# Shaping a minibinder for a DUF1801 protein

A tyrosine on a loop of the target, a DUF1801 domain-containing protein from Alphaproteobacteria, meets both helices of a 65-residue minibinder.

Target sequence: MPKHKTIDEYIRDCPDAVQPLLETLRAFIHETLPGAGEGMKYGAPIFYNANKVPVIYLFGGRDHVNFGFLKSAELCDPDGVLKGSGKPSKHLQVFPDRPIDQSVLINFVRQCDDMKP

Starting binder: MSDEEEEEIDRLFQKDMDRAVYYAEKLEALYAKTGDANSPEFKELQKEYEKYEALIEYYNYLRRQ

Modelled complex:
């Protein structure tokens, strides 16, 4: 199967219901994480902090987006809101028909800014 | 696709993403140490990485069905 070379290609291939949300979250990451980079890696959209650390992934599902944190062990999450049993990654689910809790996303995304190789 | 199938894909994706990252980081570390992408050790790690990347691409395919 052909791999997506760009995040634009990835988004166009996702279910229609989540395409606008993916664009919104992509823009949000760049607004919130100074000097952020992006690219396709591991079969998914990956976002890099200014230190070139891969910190965030997106996965477009049928009716939601998983907003993933690749280094979740380095995140402070005292209320345990991140989902997943895996290490080191965890995620939040974001839905196109519900409000985005920007304060939660901003908190975790800003924590990614200082992560180092 | 059913809600149960969607939840299973989410679980599998996260698990296999963690494995892909793990093997990619081992490949990067080995190459930084040796400069050699042709050793049997490097090739074995690359096969593991490619296995998990292929699983992730399969989940990308399934969510479109």
């Amino acid at each position: 199967m052909p791999k997506h070379k760009t995040i634009d290609e990835y988004i166009r291939d996702c279910p229609d219901a989540v395409q606008p949300l993916l664009e919104t979250l992509r823009a949000f990451i760049h607004e919130t994480l100074p000097g952020a980079g992006e690219g396709m890696k591991y079969g998914a959209p990956i976002f890099y902090n200014a230190n070139k650390v891969p910190v965030i992934y997106l996965f477009g599902g049928r009716d939601h987006v998983n907003f993933g944190f690749l280094k979740s062990a380095e995140l402070c999450d005292p209320d345990g809101v991140l989902k997943g049993s895996g290490k080191p990654s965890k995620h939040l689910q974001v839905f196109p028909d519900r409000p985005i809790d920007q304060s939660v996303l901003i908190n975790f995304v800003r924590q990614c800014d200082d992560m180092k190789p | 696709m059913s809600d149960e199938e969607e939840e299973e894909i989410d679980r599998l994706f996260q698990k296999d993403m963690d494995r892909a990252v793990y093997y990619a980081e081992k490949l990067e570390a080995l190459y930084a140490k040796t400069g050699d992408a042709n050793s049997p050790e490097f090739k074995e790690l690359q096969k593991e990485y490619e296995k998990y990347e292929a699983l992730i691409e399969y989940y990308n395919y399934l969510r479109r069905q």

That tyrosine is target Y42, and the site extends across strands carrying target Y57, F59 and H91 to the helix bearing target Y10. All structures and binding changes here come from computation, not measurement. Each mutant swaps binder residues in the current lead, the best design so far, and is compared with it.

## 1. Mutant Q14D

Q: Is Q14D predicted to outperform the starting binder?

A: Yes, it is. On helix 1, Q14 hydrogen-bonds to target H91. D14 keeps that bond, adds one to target Y57 and rests against target S89, so a short carboxylate seems to suit this polar cluster. The mutant becomes the current lead.

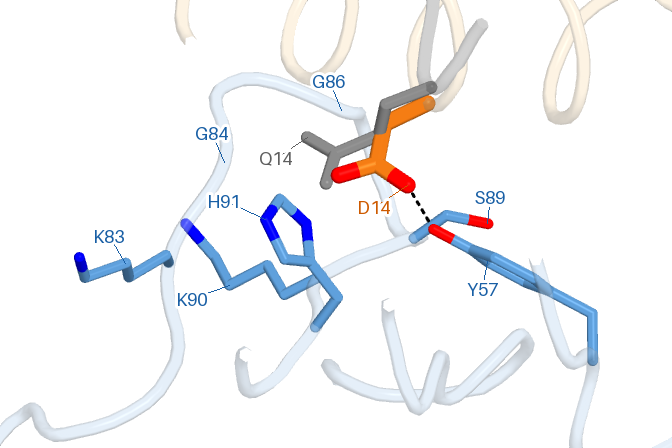
Q14D near target Y57, S89 and H91, with the old side chain gray, the new one orange and target residues blue. Each close-up shows one of several predicted models, with close polar atoms joined by dashes; the text follows the consensus of the predictions, so the two can differ.

## 2. Mutant D10L+M17W

Q: Does D10L+M17W leave predicted binding unchanged?

A: No, it falls sharply. In the current lead, D10 hydrogen-bonds to target H64, N66 and Q93, while M17 lies against target Y42 and L70. The mutant cannot be placed reliably, so its contacts are unknown. Leucine cannot make those bonds and tryptophan may be too bulky, but neither helix 1 swap can be singled out.

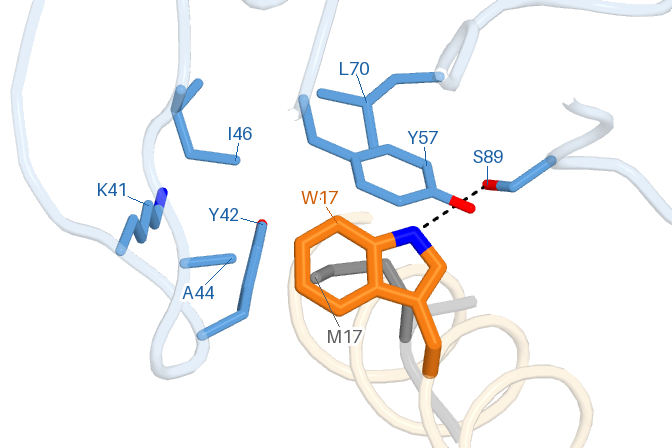
M17W with target Y42, Y57 and L70.

## 3. Mutant F13D+R63E

Q: With F13D+R63E, would you expect a stronger or weaker binder?

A: Much weaker, by prediction. F13 on helix 1 covers target Y57 and F59, whereas D13 only grazes target H91. R63 on helix 2 bonds to target Y10 and the G60 backbone, whereas E63 finds no lasting partner. The binder shifts, plausibly because both acids give up packing on a largely aromatic surface.

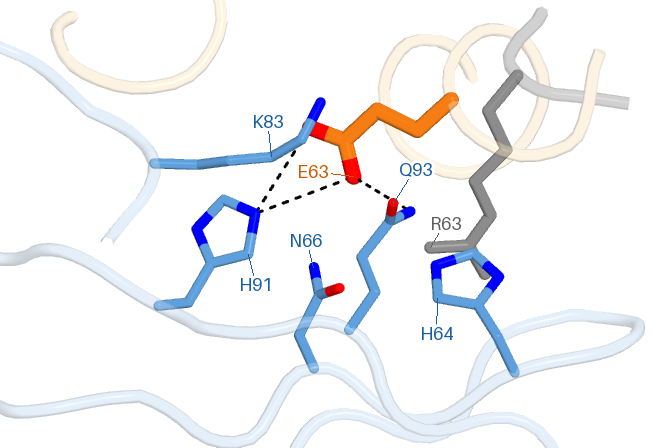
R63E near target H64, N66 and Q93, with the old binder laid onto the new pose.

## 4. Mutant N60Q

Q: Weaker or stronger: the binder with N60Q?

A: Stronger, in the model. N60 on helix 2 hydrogen-bonds to the backbone of target G43. Q60 retains that bond, adds one to target Y10 and lies against target Y10 and F59. The extra methylene probably lets the amide span this gap. The swap is carried forward, although binder D10 loses its bonds to target H64 and Q93.

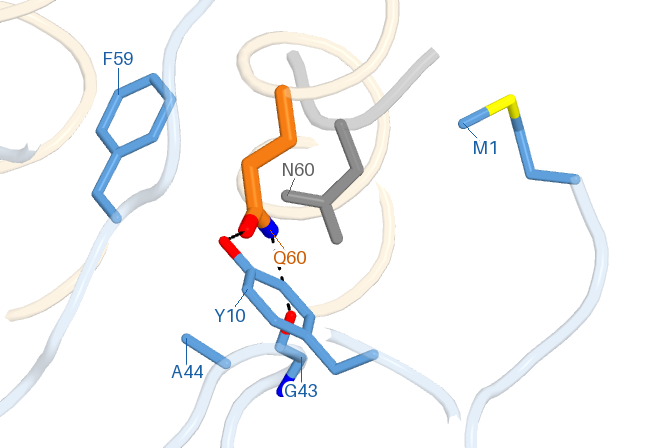
N60Q among target Y10, G43 and F59.

## 5. Mutant A24I+Q60F

Q: Is it fair to say that A24I+Q60F outperforms the current lead?

A: No, it is predicted to underperform. I24 on helix 1 touches target Y42, as alanine does. F60 spreads over target H4, Y10, D13, C14 and F59 but gives up glutamine's hydrogen bonds. Broader contact may not repay that loss, though A24I could also contribute.

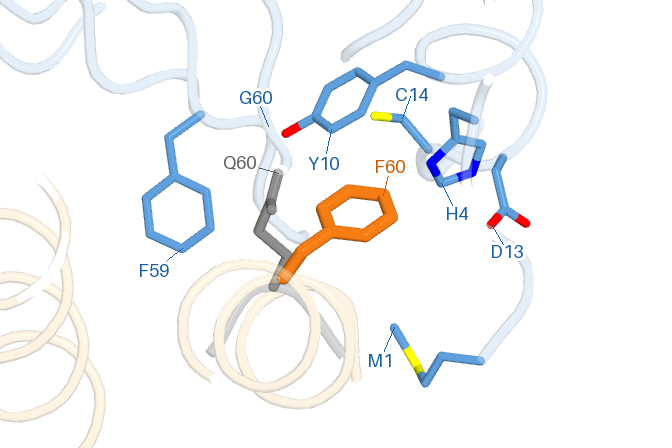
Q60F with target H4, Y10, D13, C14 and F59.

## 6. Mutant Q60R

Q: Does binding stay the same with Q60R?

A: No, computed binding goes down. R60 forms a salt bridge with target D13, bonds to its backbone and still touches target Y10 and F59. However, glutamine's hydrogen bonds to target Y10 and G43 are gone. They appear to be worth more here than a new charge pair.

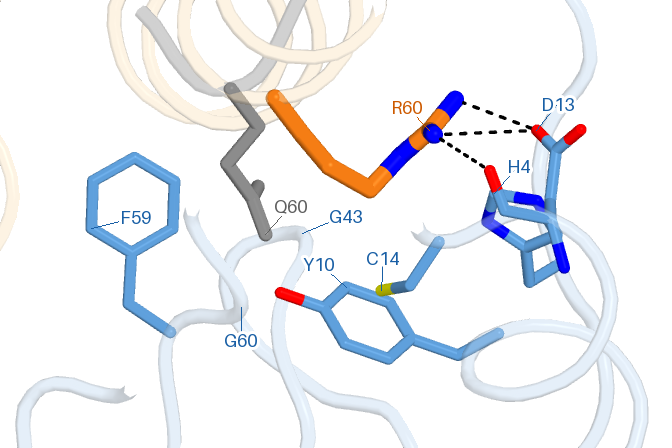
Q60R beside target Y10, D13, G43 and F59.

## 7. Mutant A20I

Q: If A20I is made, would you call the result stronger or weaker?

A: Far weaker, the model says. Both side chains touch target Y42 from helix 1, but the neighbours suffer. Binder Y49 loses its bond to the target Y42 backbone, binder E53 leaves that tyrosine, and binder E28 loses its salt bridge to target K41. The branched side chain probably crowds the loop.

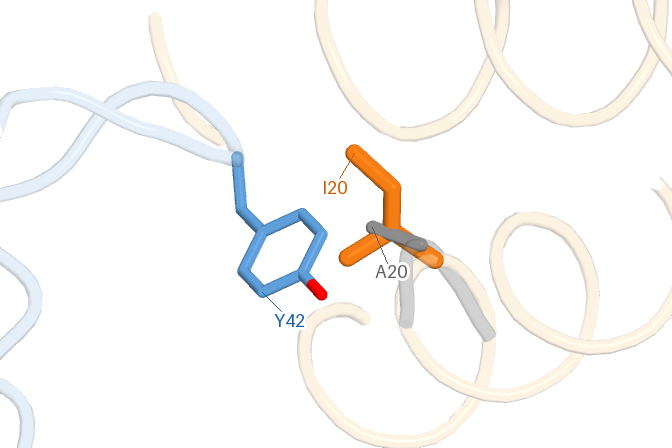
A20I against target Y42.

## 8. Mutant D18M+A24S

Q: Weaker or stronger: the binder with D18M+A24S?

A: Stronger, by prediction. On helix 1, D18 hydrogen-bonds to the target loop at K87 and S89, while M18 instead settles against target P88 and S89. S24 keeps alanine's contact with target Y42 and adds a bond to target K41. Binder D14 also gains a bond to target S89. Nonpolar packing, the small hydroxyl or both could be responsible, and both swaps join the current lead.

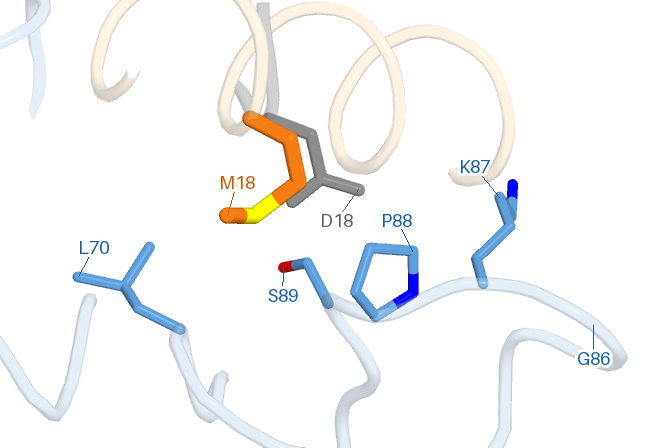
D18M beside target K87, P88 and S89.

## 9. Mutant A20I

Q: Does A20I outperform the current lead now that M18 and S24 are present?

A: No, its modelled binding is weaker. I20 still meets target Y42, but that tyrosine again loses its backbone bond to binder Y49 and its contact with binder E53. The repeat suggests a shortage of room that the new swaps do not relieve.

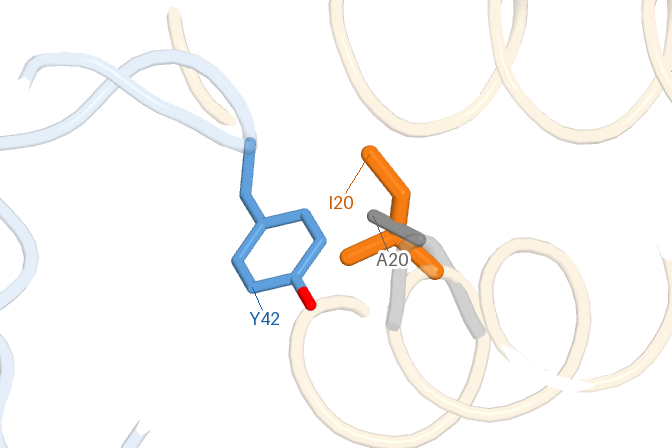
A20I next to target Y42.

## 10. Mutant F13I+R63V

Q: Does F13I+R63V leave binding unchanged?

A: No, predicted binding drops steeply. I13 keeps phenylalanine's contact with target F59 but misses target Y57. V63 also touches target F59, without arginine's bonds to target H64 and the R62 backbone. Both replacements seem to lack reach, though their shares of the loss cannot be separated.

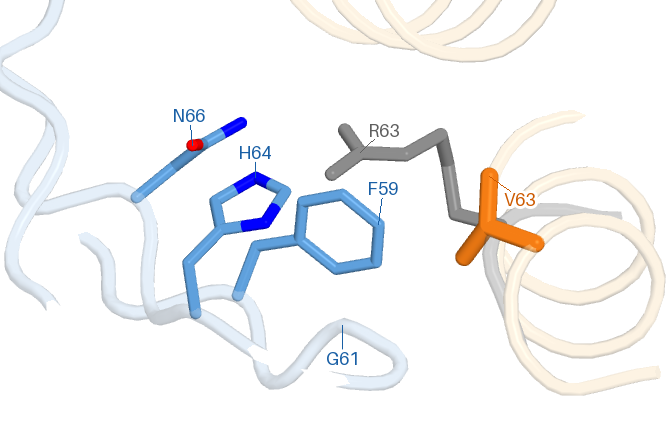
R63V near target F59, G61 and H64.

## 11. Mutant M18A+E57R

Q: Would you expect M18A+E57R to give a stronger or weaker binder?

A: Neither; the prediction is comparable to before. A18 keeps contact with target P88 but loses target S89. On helix 2, R57 trades glutamate's bond to the target K3 backbone for one to the target M1 backbone, and brings its positive charge near that lysine. The effects may be small or may cancel. The current lead stays.

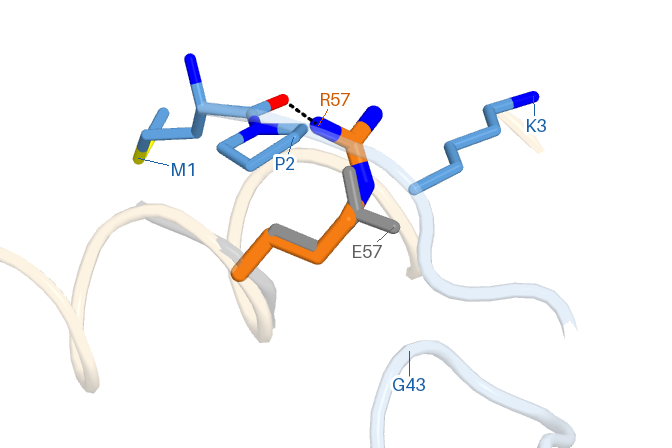
E57R with target M1, K3 and G43.

## 12. Mutant D10Y+S24G

Q: Weaker or stronger: the binder with D10Y+S24G?

A: Much weaker, as computed. Binder Y10 replaces aspartate's bond to target N66 with bonds to target Y57 and H91, while binder D14 loses its own bond to that histidine. G24 gives up serine's hold on target K41 and Y42, and the binder shifts. The large ring may compete with D14, and glycine may loosen the helix.

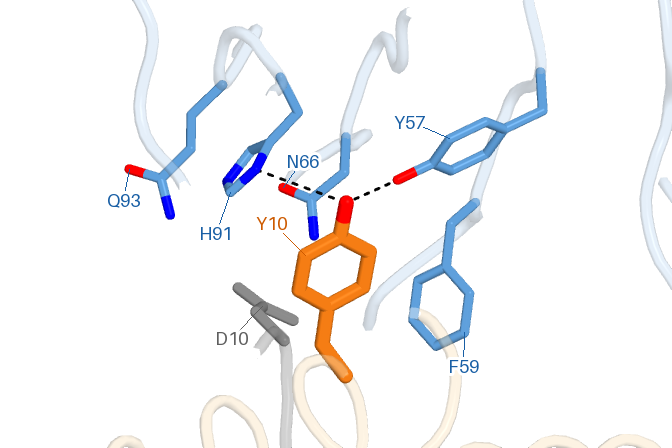
D10Y among target Y57, F59, N66 and H91.

## 13. Mutant Q60N

Q: Is Q60N expected to outperform the current lead?

A: No, it is predicted to fall far behind. Asparagine keeps the bond to the target G43 backbone but no longer reaches target Y10 or F59. Binder R64 also loses its bond to target Y10. This reversal of mutant 4 supports the idea that the side chain's length matters.

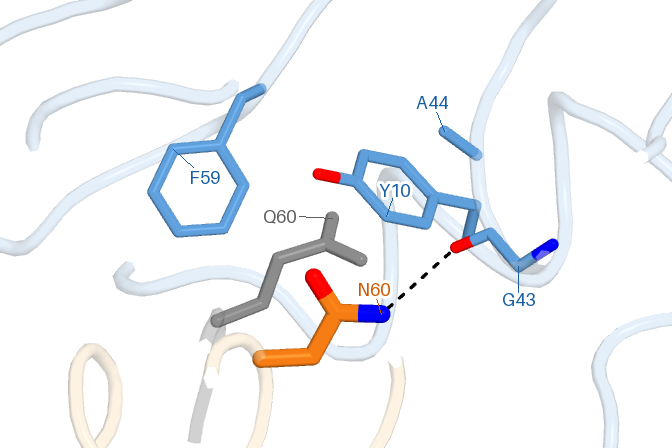
Q60N with target Y10, G43 and F59.

## 14. Mutant A20F

Q: Is binding unchanged by A20F?

A: No, modelled binding falls a long way. F20 touches target Y42, as alanine does, but binder Y49 loses both its packing and its hydrogen bond there. Binder M17 also leaves target Y57. Like isoleucine, the ring appears to disturb neighbours that already fit.

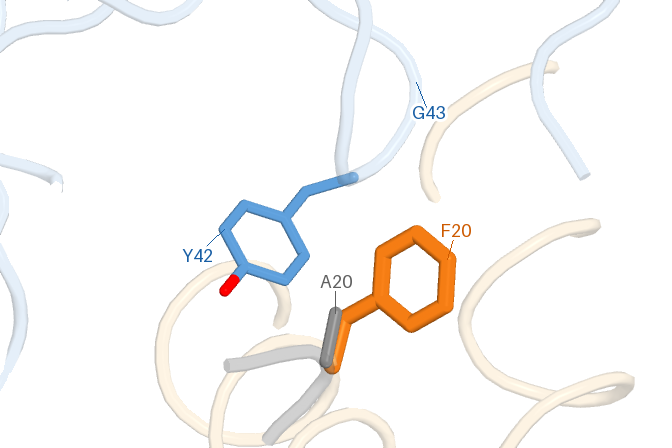
A20F beside target Y42 and G43.

## 15. Mutant F13Y+Y59I

Q: If F13Y+Y59I is made, is the binder stronger or weaker?

A: Far weaker, by prediction. The direct contacts do not explain it: Y13 still covers target Y57 and F59, and binder position 59 on helix 2 only brushes target F59 either way. Nearby, binder D14 loses target S89. The added hydroxyl might unsettle that polar cluster, or binder Y59 might support the fold.

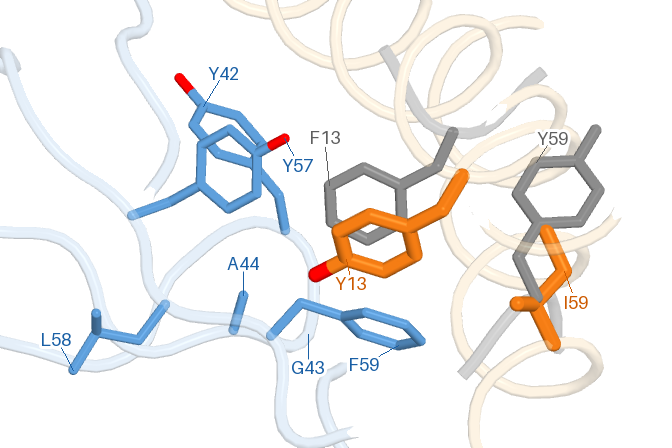
F13Y+Y59I with target Y42, Y57 and F59.

## 16. Mutant A20I+Q60N

Q: Weaker or stronger: the binder with A20I+Q60N?

A: Much weaker in the model, consistent with each swap alone. I20 stays against target Y42 while binder Y49 again loses its bond to that backbone. N60 contacts target G43 and F59 but misses target Y10. A new bond from binder S24 to target Y42 apparently cannot compensate.

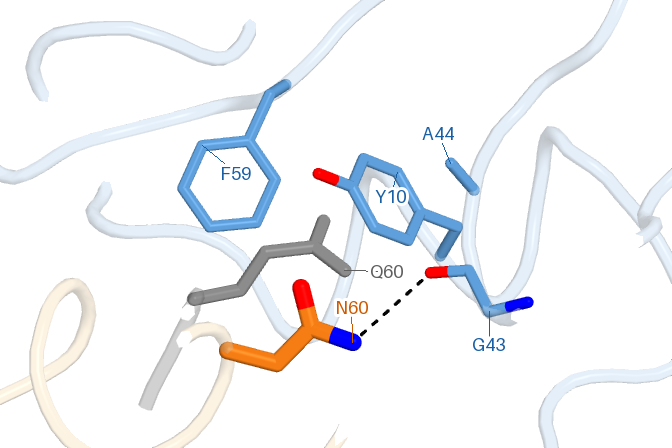
Q60N near target Y10, G43 and F59.

## 17. Mutant E6K+Q65R

Q: Can E6K+Q65R be said to outperform the current lead?

A: No, predicted performance is on par. E6 on helix 1 hardly reaches target H64, and K6 sits near the like charge of target R62. At the binder's tail, R65 turns a glancing contact with target R62 into a backbone hydrogen bond. These peripheral changes may be minor or offsetting, and neither is kept.

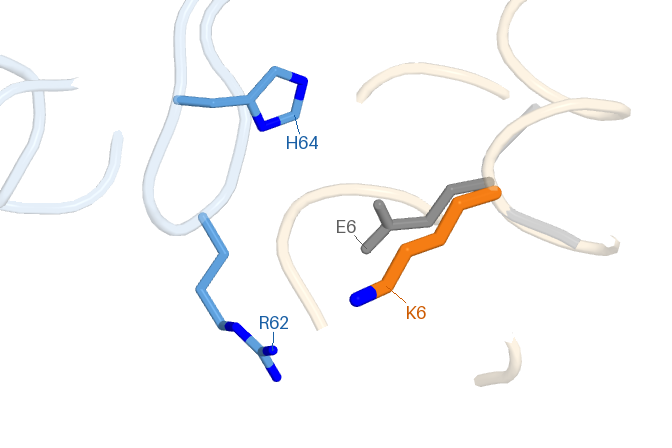
E6K near target R62 and H64.

## 18. Mutant V21M

Q: Does V21M leave binding unchanged?

A: Yes, computed binding is about the same. V21 on helix 1 touches target Y42, and M21 also reaches target P54 and L70. Meanwhile, binder M17 exchanges target Y57 for target I46. There seems to be room for a longer, flexible chain but no net benefit, so valine stays.

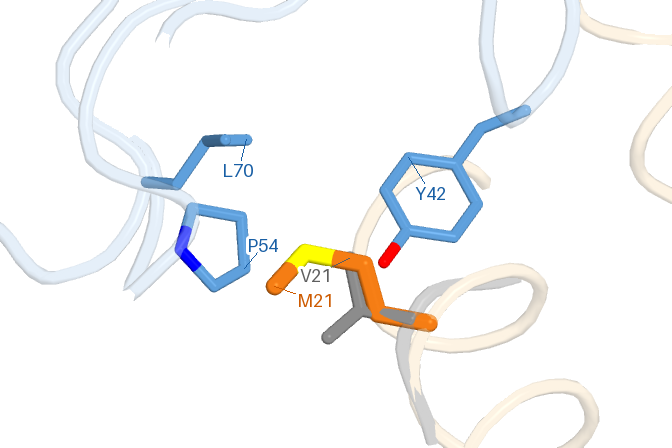
V21M with target Y42, P54 and L70.

## The resulting design

The best design is mutant 8, which carries Q14D+D18M+A24S+N60Q. It is predicted to bind far better than the start, with a confidently modelled interface.

Final binder: MSDEEEEEIDRLFDKDMMRAVYYSEKLEALYAKTGDANSPEFKELQKEYEKYEALIEYYQYLRRQ

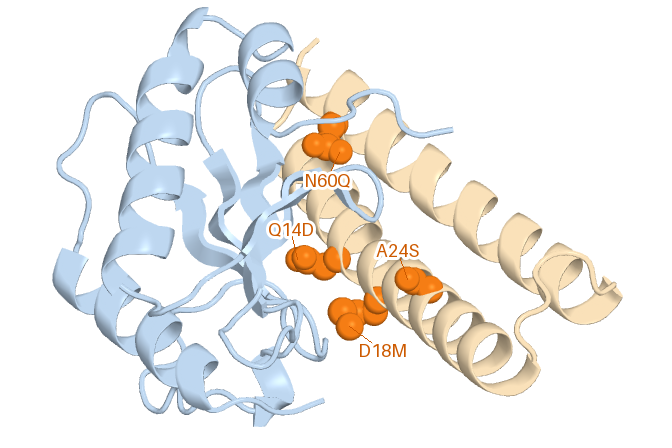
The final complex, with the target pale blue, the binder pale orange and side chains that differ from the start as orange spheres.

## What this target wants

Around target Y42, the predictions favor a close fit from binder M17, A20, V21, S24, Y49 and E53. Keep position 20 small: isoleucine and phenylalanine both cost binder Y49 its hydrogen bond. Position 21 tolerates methionine. Serine at 24, bonding to target K41, and methionine at 18, against target P88 and S89, are favored as a pair.

Along the strands, they favor aspartate at binder position 14, bonding to target Y57, S89 and H91. Binder D10, F13 and R63 also look worth keeping, although the evidence comes only from paired swaps.

At binder position 60, they favor glutamine, whose amide links target Y10 to the target G43 backbone. Avoid asparagine, which seems too short, and be wary of arginine or phenylalanine, which find other contacts but lose that link.